# Nanobody mutations at a Coriobacteriales kinase interface

The target was a serine/threonine protein kinase from Coriobacteriales, possibly a single domain of it.

Target sequence: MPSTSIVKLSVPAEARFARAVRMTASNLAVCCDMSVDDVEDVRMAAEEGFVYACATRPATCDIVFGLAPDGMTADFSLGDEDPDEATDPSGEPQPIDLVEVLLGAVCDDFSISEDGRTLHLSKRMDVKNA

Starting nanobody, numbered sequentially along the chain: QVQLVESGGGLVQAGGSLRLSCAASGRTFSIDNVGWFRQAPGKEREIVGAIYLSTGRAYYADSVRGRVTISRDYAQNTVYLQMNSLKPEDTAVYYCAAGDLSILAFYYFPPEFEYWGQGTQVTVSS

Folding the sequences together gives this model.
């Protein structure tokens, strides 16, 4: 039976640790036997997701990667701050639209949980072995 | 350390085109993305667009979407901003910035994490 593996990473919620996050995500995508293009998409999505999580100001960013035969997921713990609320006094285009554009270009699904505490990303791949 | 130098600014008539260049030197292998910003007199600096150097994927602000293109010449360590259909409101000093952080980092975590150029003036006349 195919198995799902879980890899947990906890780093300080500081943007300078983005390199550790993207390298971990890239290496895990290679473990899933993803194509070169899909590995780059996972790297970009993980990095952008981590930077967004840092902007919500948690003390640490706890990241849970799910590795399965049909793809990869990443869940980022978010802090209590909405980084876009403080910057929208006038109804102009907001950073949340930027997040949607960027993540939509590199992953298959992205969502923020109803309680605002988790950012979920997913990237599918063709099932190669059964 | 990375040094960025913008060039290609100048005076252009409305409706015209201009290509800006951002040449990088130094430890350029330490940067993953380049962003273009502009600052008009009396206004705050705003993002124009950005590019991931590894894939060539680019993002553009709504205010310029459809009128600009960001491209790279990896061999020359240079990123370009092609601007078409220029309007007087595009008048500004244009800056490039680079770093090893995400595109969102240019927005949420301003400049202390990134290298900046000196800027090049673009003036669009009626």
């Amino acid at each position: 039976m195919p198995s799902t593996s879980i890899v947990k990473l906890s780093v300080p919620a500081e943007a300078r640790f983005a390199r550790a996050v993207r390298m971990t995500a890239s290496n895990l995508a290679v473990c899933c036997d993803m194509s070169v293009d899909d590995v780059e998409d996972v790297r970009m999505a993980a990095e952008e997701g981590f930077v967004y999580a840092c902007a919500t100001r948690p003390a640490t960013c706890d990241i849970v990667f799910g590795l399965a035969p049909d793809g990869m997921t990443a869940d980022f713990s978010l802090g209590d701050e909405d980084p876009d609320e403080a910057t929208d006094p006038s109804g102009e285009p907001q950073p949340i639209d930027l997040v949607e554009v960027l993540l939509g270009a590199v992953c298959d699904d992205f969502s923020i949980s109803e309680d605002g505490r988790t950012l979920h990303l997913s990237k599918r791949m063709d099932v190669k072995n059964a | 350390q990375v040094q960025l130098v913008e060039s290609g600014g100048g005076l252009v008539q409305a409706g015209g085109s201009l290509r800006l260049s951002c040449a990088a030197s130094g430890r350029t292998f330490s940067i993953d993305n380049v962003g273009w910003f502009r600052q008009a007199p009396g206004k705050e600096r705003e993002i124009v667009g950005a590019i991931y150097l590894s894939t060539g994927r680019a993002y553009y602000a709504d205010s310029v979407r459809g009128r600009v293109t960001i491209s790279r010449d990896y061999a020359q360590n240079t990123v370009y901003l092609q601007m078409n259909s220029l309007k007087p409101e595009d008048t500004a000093v244009y800056y490039c910035a680079a770093g090893d952080l995400s595109i969102l980092a240019f927005y949420y975590f301003p400049p202390e994490f990134e290298y900046w150029g000196q800027g090049t003036q673009v003036t669009v006349s009626s």

All structures and effects on binding described here were computed by modelling the interface, and none was measured.

## CDR2 and CDR3 around target Glu48

The first design, Y52F in CDR2, was predicted to destabilize the complex. Binder Tyr52 had rested against target Met44 and hydrogen-bonded to Glu48. Phenylalanine keeps the ring but lacks the hydroxyl, suggesting that a polar partner for Glu48 mattered, although the variant could not be placed reliably. The starting nanobody remained the baseline.

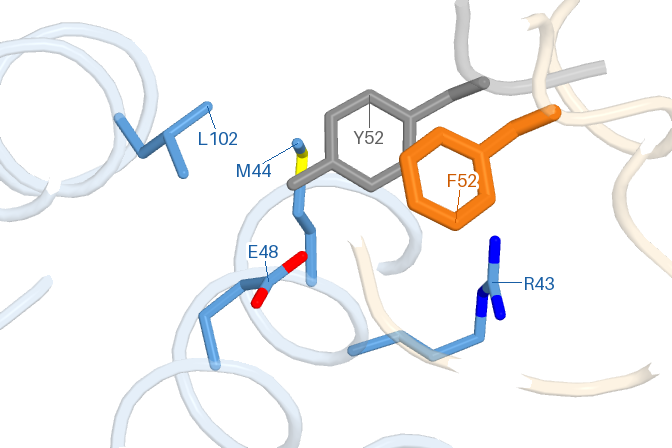
Y52F near target Met44 and Glu48, with the old side chain gray, the new one orange and target residues blue. Throughout, dashed lines are the polar contacts of just the one model drawn; the description keeps to bonds found in a majority of the models.

L104H + Y108R, both in CDR3, was predicted to be strongly deleterious. Binder Leu104 had sat among target Val51, Leu98, Val99 and Leu102, its backbone bonded to Glu48. Binder Tyr108 had lain against target Tyr52, Ala55, Pro83 and Pro95 and hydrogen-bonded to Asp84. Polar or charged replacements may suit these largely nonpolar surfaces poorly, but no dependable binding mode emerged and neither mutation was isolated.

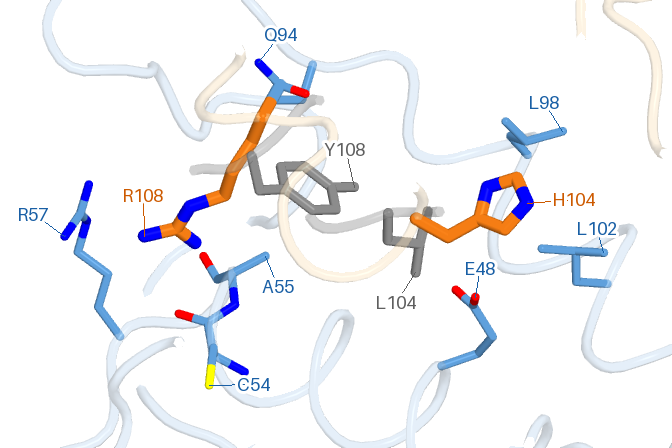
L104H + Y108R with target Glu48, Ala55, Leu98 and Leu102.

With S102G in CDR3, the modelled interaction became much stronger. The serine had touched target Glu47 and Val51 and hydrogen-bonded to Glu48. Glycine instead made a backbone hydrogen bond to Glu47, and binder Tyr107 gained contact with target Leu98. Removing the side chain probably let the loop settle better against the helix. This design became the baseline.

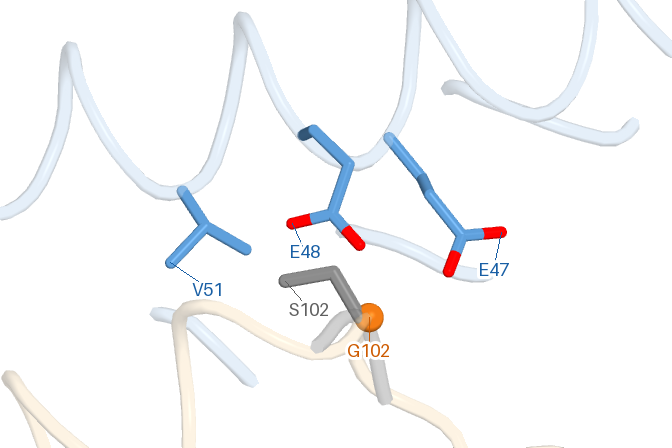
S102G beside target Glu47, Glu48 and Val51.

## CDR1 and the hydrophobic residues of CDR3

D32E in CDR1 was expected to hurt binding. The aspartate had formed a salt bridge with target Arg43 while lying near the like-charged Glu47. The longer glutamate paired with both Arg22 and Arg43, but binder Thr55 lost contact with target Glu40. The added charge pairing looked favorable, so the contacts did not readily explain the result.

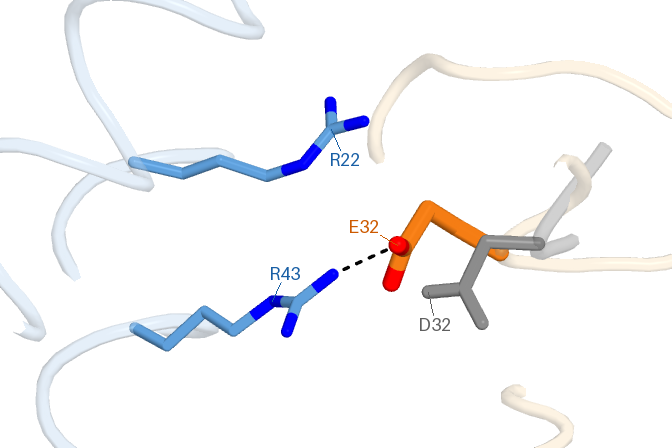
D32E with target Arg22 and Arg43.

The CDR3 mutation F109K was predicted to weaken binding. The phenylalanine ring had covered target Ala15, Val51, Cys54 and Ala55, whereas lysine only grazed Ala13 and Cys54. A flexible, charged chain was presumably a poor cover for this patch of small nonpolar residues.

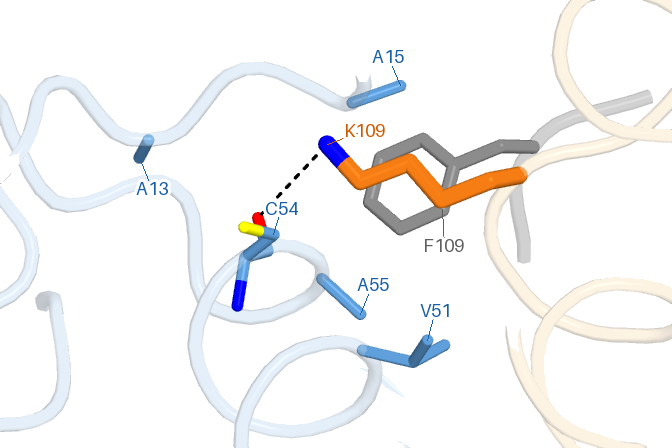
F109K among target Ala13, Ala15, Val51, Cys54 and Ala55.

For Y107G, also in CDR3, the prediction was a less stable complex. The tyrosine had leaned on target Pro95, Ile96 and Leu98, and glycine kept only a faint contact with Pro95. Binder Phe109 also lost target Ala15. New contacts from binder Tyr59 to target Val101 and from binder Asp62 to target Asp97 apparently did not make up for the missing ring.

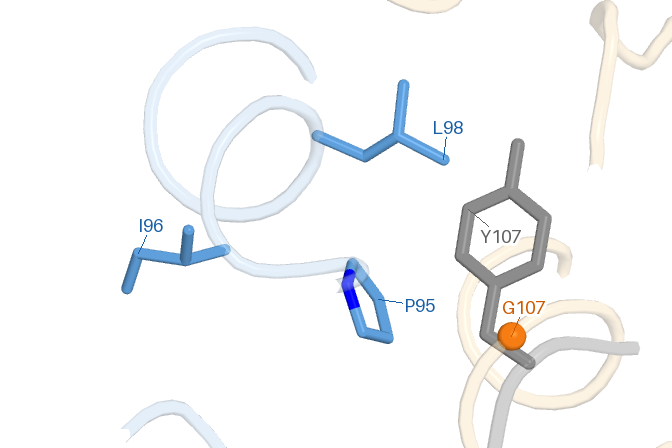
Y107G next to target Pro95, Ile96 and Leu98.

L104M + Y108S was predicted to bind far more weakly, and its position on the target was uncertain. Methionine is nonpolar but more flexible than the leucine it replaced among target Val51, Leu98, Val99 and Leu102. Serine is too small to span target Tyr52, Ala55 and Pro83 as binder Tyr108 had. Either change could have contributed.

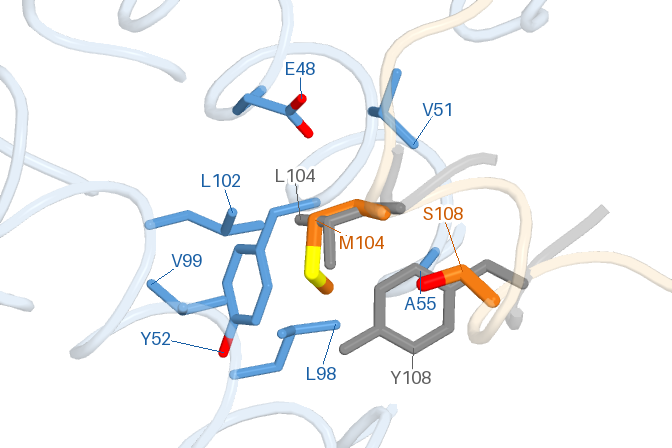
L104M + Y108S with target Val51, Tyr52, Ala55 and Leu102.

## The acidic patch and its surroundings

The modelled interaction grew much weaker with G102S + F113Y. The restored serine traded glycine's backbone bond to target Glu47 for a hydrogen bond to Glu48 and contact with Glu47, Glu48 and Val51. Binder position 113 had no persistent target contact with either ring. Given the earlier S102G result, serine was the likelier cause, although an indirect effect of F113Y could not be excluded.

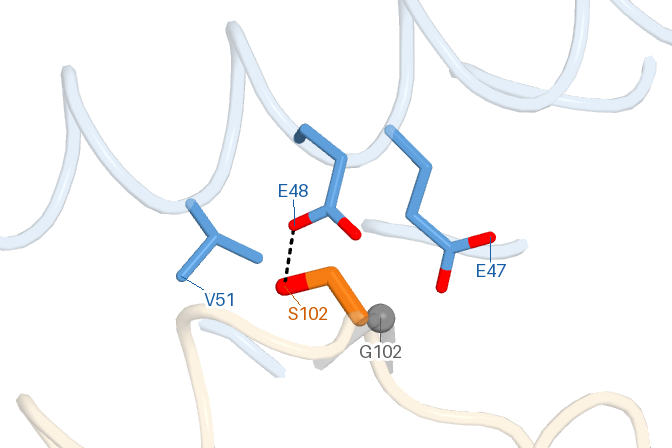
G102S beside target Glu47, Glu48 and Val51.

D32Y + Y107F was predicted to be beneficial and was carried forward. Binder Tyr32 made no lasting target contact, giving up the salt bridge to Arg43 but also removing a negative charge near Glu47. Binder Phe107 kept target Leu98 while losing Pro95 and Ile96.

Elsewhere, binder Leu101 gained target Arg19, and binder Tyr59 shifted from target Ala105 to Val101. Binder Arg57 lost its salt bridge to target Asp41, and binder Thr55 no longer met target Glu40. Relief of charge repulsion or altered packing may have helped, but neither mutation could be credited alone.

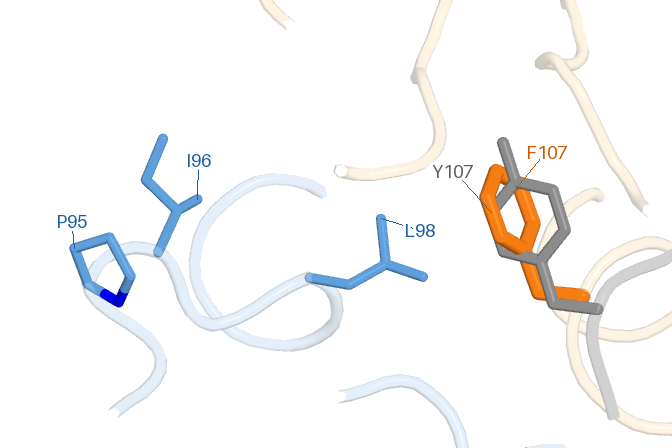
Y107F next to target Pro95, Ile96 and Leu98.

Y52R was predicted to stabilize the complex. The tyrosine had contacted target Met44 and Glu48, with a hydrogen bond to the latter. Arginine kept Met44 and formed salt bridges with both Glu47 and Glu48, while binder Tyr108 added packing against target Asp84. A long side chain with a positive tip seemed well matched to the adjacent carboxylates, and this design became the baseline.

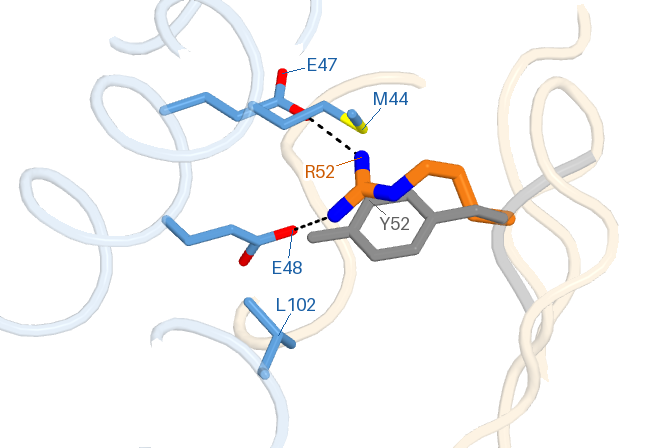
Y52R with target Met44, Glu47, Glu48 and Leu102.

L104M + Y108H was expected to hurt. Methionine preserved the backbone bond to target Glu48 and the leucine's nonpolar neighbors, losing only the packing against Glu48. Histidine still met target Ala55 and Pro83 but lost Tyr52 and the contact and hydrogen bond with Asp84. This pointed toward the shorter ring at binder position 108, though the two effects were not separated.

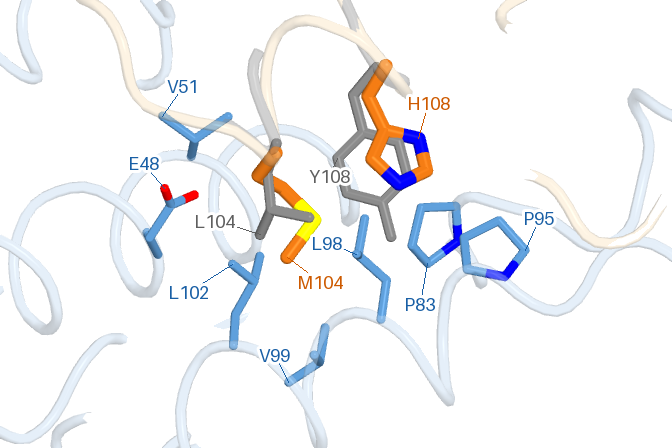
L104M + Y108H with target Glu48, Val51, Pro83 and Leu98.

R52K + G102K was predicted to destabilize the complex severely, and no trustworthy binding geometry was obtained. Lysine retains the charge of binder Arg52 but lacks the broad guanidinium group that had bridged target Glu47 and Glu48. Binder Gly102 had only brushed those glutamates, and a long side chain there may have crowded the helix despite its complementary charge.

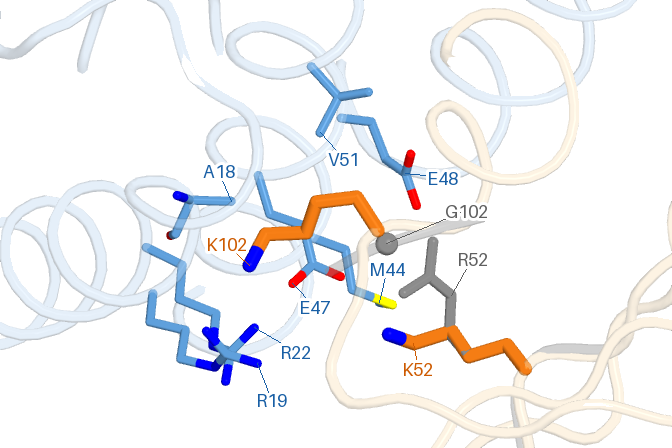
R52K + G102K superimposed on the baseline pose, near target Met44, Glu47, Glu48 and Val51.

## CDR3 against target Ala15 and Val51

A strongly deleterious effect was predicted for L104I + A105D, whose contacts could not be assigned with confidence. Isoleucine branches closer to the backbone than leucine and might fit the pocket around target Val51, Tyr52 and Leu102 less well. Binder Ala105 had lightly touched target Val51, so aspartate may have brought a charge against a nonpolar surface.

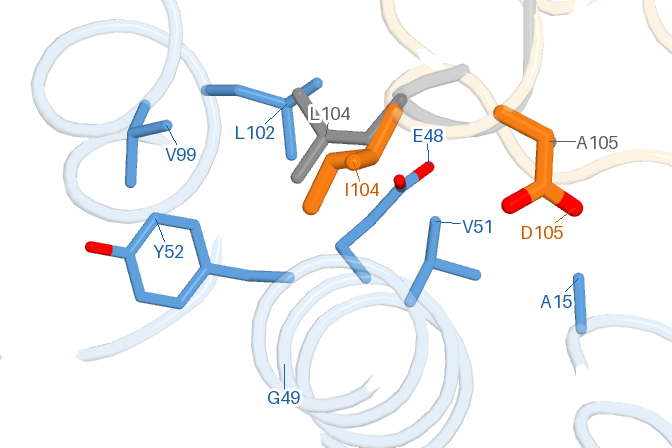
L104I + A105D superimposed on the baseline pose, near target Ala15, Val51, Tyr52 and Leu102.

L101I was predicted to bind more weakly. Leucine had reached target Ala15, Arg16 and Arg19, while isoleucine held only Ala15. Binder Gly102 regained its backbone bond to target Glu47, but binder Arg52 lost its salt bridge to that residue. Binder Tyr59 and Asp100 also lost packing against target Val101 and Arg19, respectively. The altered branching may have shifted the loop in this design.

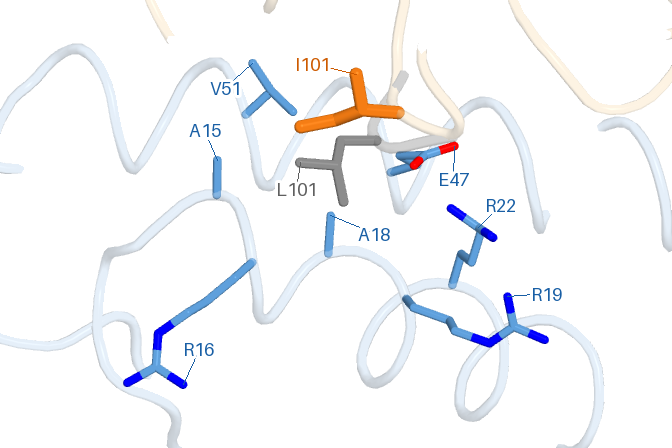
L101I near target Ala15, Arg16 and Arg19.

F109I made the modelled interaction far weaker. Of the ring's target partners, Ala15, Val51, Cys54 and Ala55, isoleucine retained only Val51. Binder Tyr108 gained target Val99, but binder Asp100 and Leu101 lost packing against target Arg19, and Leu101 also lost Arg16. Together with F109K, this suggested that the patch needed a broad ring and that hydrophobicity alone was insufficient.

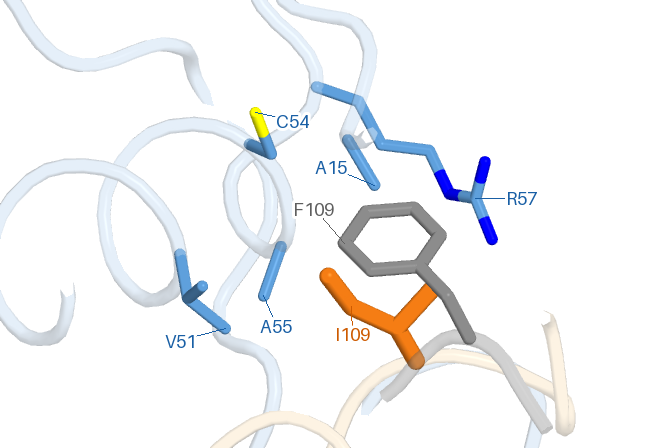
F109I among target Ala15, Val51, Cys54 and Ala55.

The CDR3 mutation A105L was predicted to be deleterious. Alanine had grazed target Val51, and leucine added only a marginal contact with Ala15. Meanwhile, binder Leu101 lost target Ala15 and Arg16, so the extra bulk may have displaced a more useful neighbor.

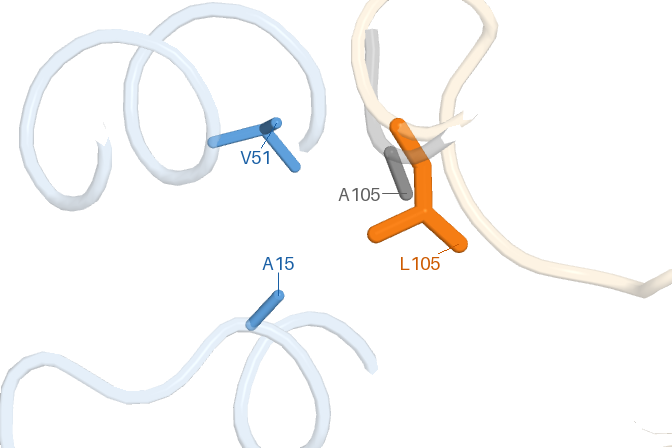
A105L beside target Ala15 and Val51.

L101I + P111G was predicted to be neutral and was not adopted. This time isoleucine contacted target Ala15, Ala18 and Arg19, exchanging leucine's Arg16 for Ala18. Binder position 111 had no regular target contact before or after. Binder Asp62 gained target Pro95 and binder Arg65 formed a salt bridge with target Asp97, while binder Asp100 and Tyr108 lost packing against target Arg19 and Asp84, respectively. Since L101I alone had scored worse, glycine may have given the loop freedom to accommodate it.

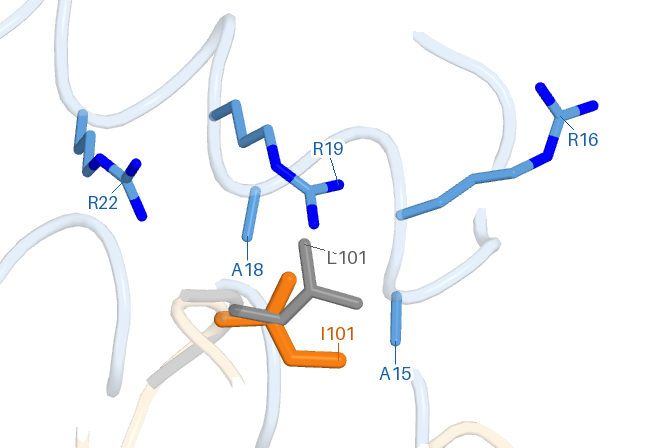
L101I near target Ala15, Ala18 and Arg19.

## The interface as a whole

The best design overall carried D32Y + Y52R + S102G + Y107F. Its interface was modelled with confidence, and it was predicted to bind much more tightly than the starting nanobody.

Final sequence: QVQLVESGGGLVQAGGSLRLSCAASGRTFSIYNVGWFRQAPGKEREIVGAIRLSTGRAYYADSVRGRVTISRDYAQNTVYLQMNSLKPEDTAVYYCAAGDLGILAFFYFPPEFEYWGQGTQVTVSS

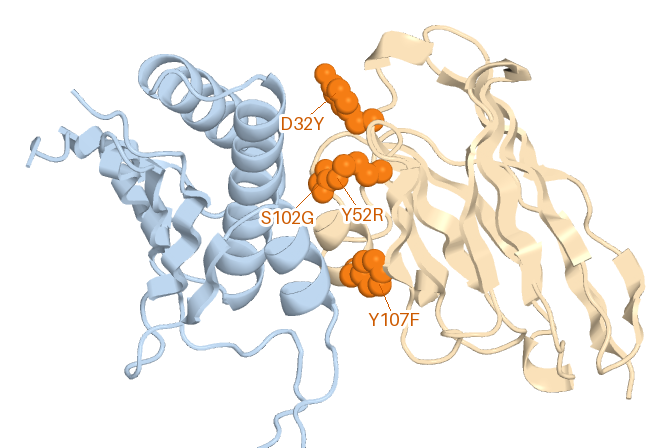
The final complex, with the target pale blue, the binder pale orange and the side chains that differ from the start as orange spheres.

The predictions favored a binder that combined nonpolar packing by CDR3 with complementary charges. At target Glu47 and Glu48, they favored arginine at binder position 52 and glycine at 102, with the backbone of Ile103 and Leu104 bonding to Glu48. Binder Asp100, never mutated, paired with target Arg19 and Arg22.

On the nonpolar surface, the preferred arrangement had binder Leu104 in the pocket around target Val51 and Leu102, Phe109 over Ala15, Val51, Cys54 and Ala55, and Tyr108 reaching Pro83 and Asp84. An aromatic ring at binder position 107 and Tyr59 both met target Leu98, while leucine at 101 and a small residue at 105 completed the fit. The evidence for positions 104 and 108 came only from paired mutations, and the salt bridge from position 32 appeared dispensable.

The predictions argued against adding bulk at binder positions 102 or 105, removing the rings at 107 to 109, placing charges on the nonpolar patches, or leaving position 52 without a polar group for the target's glutamates.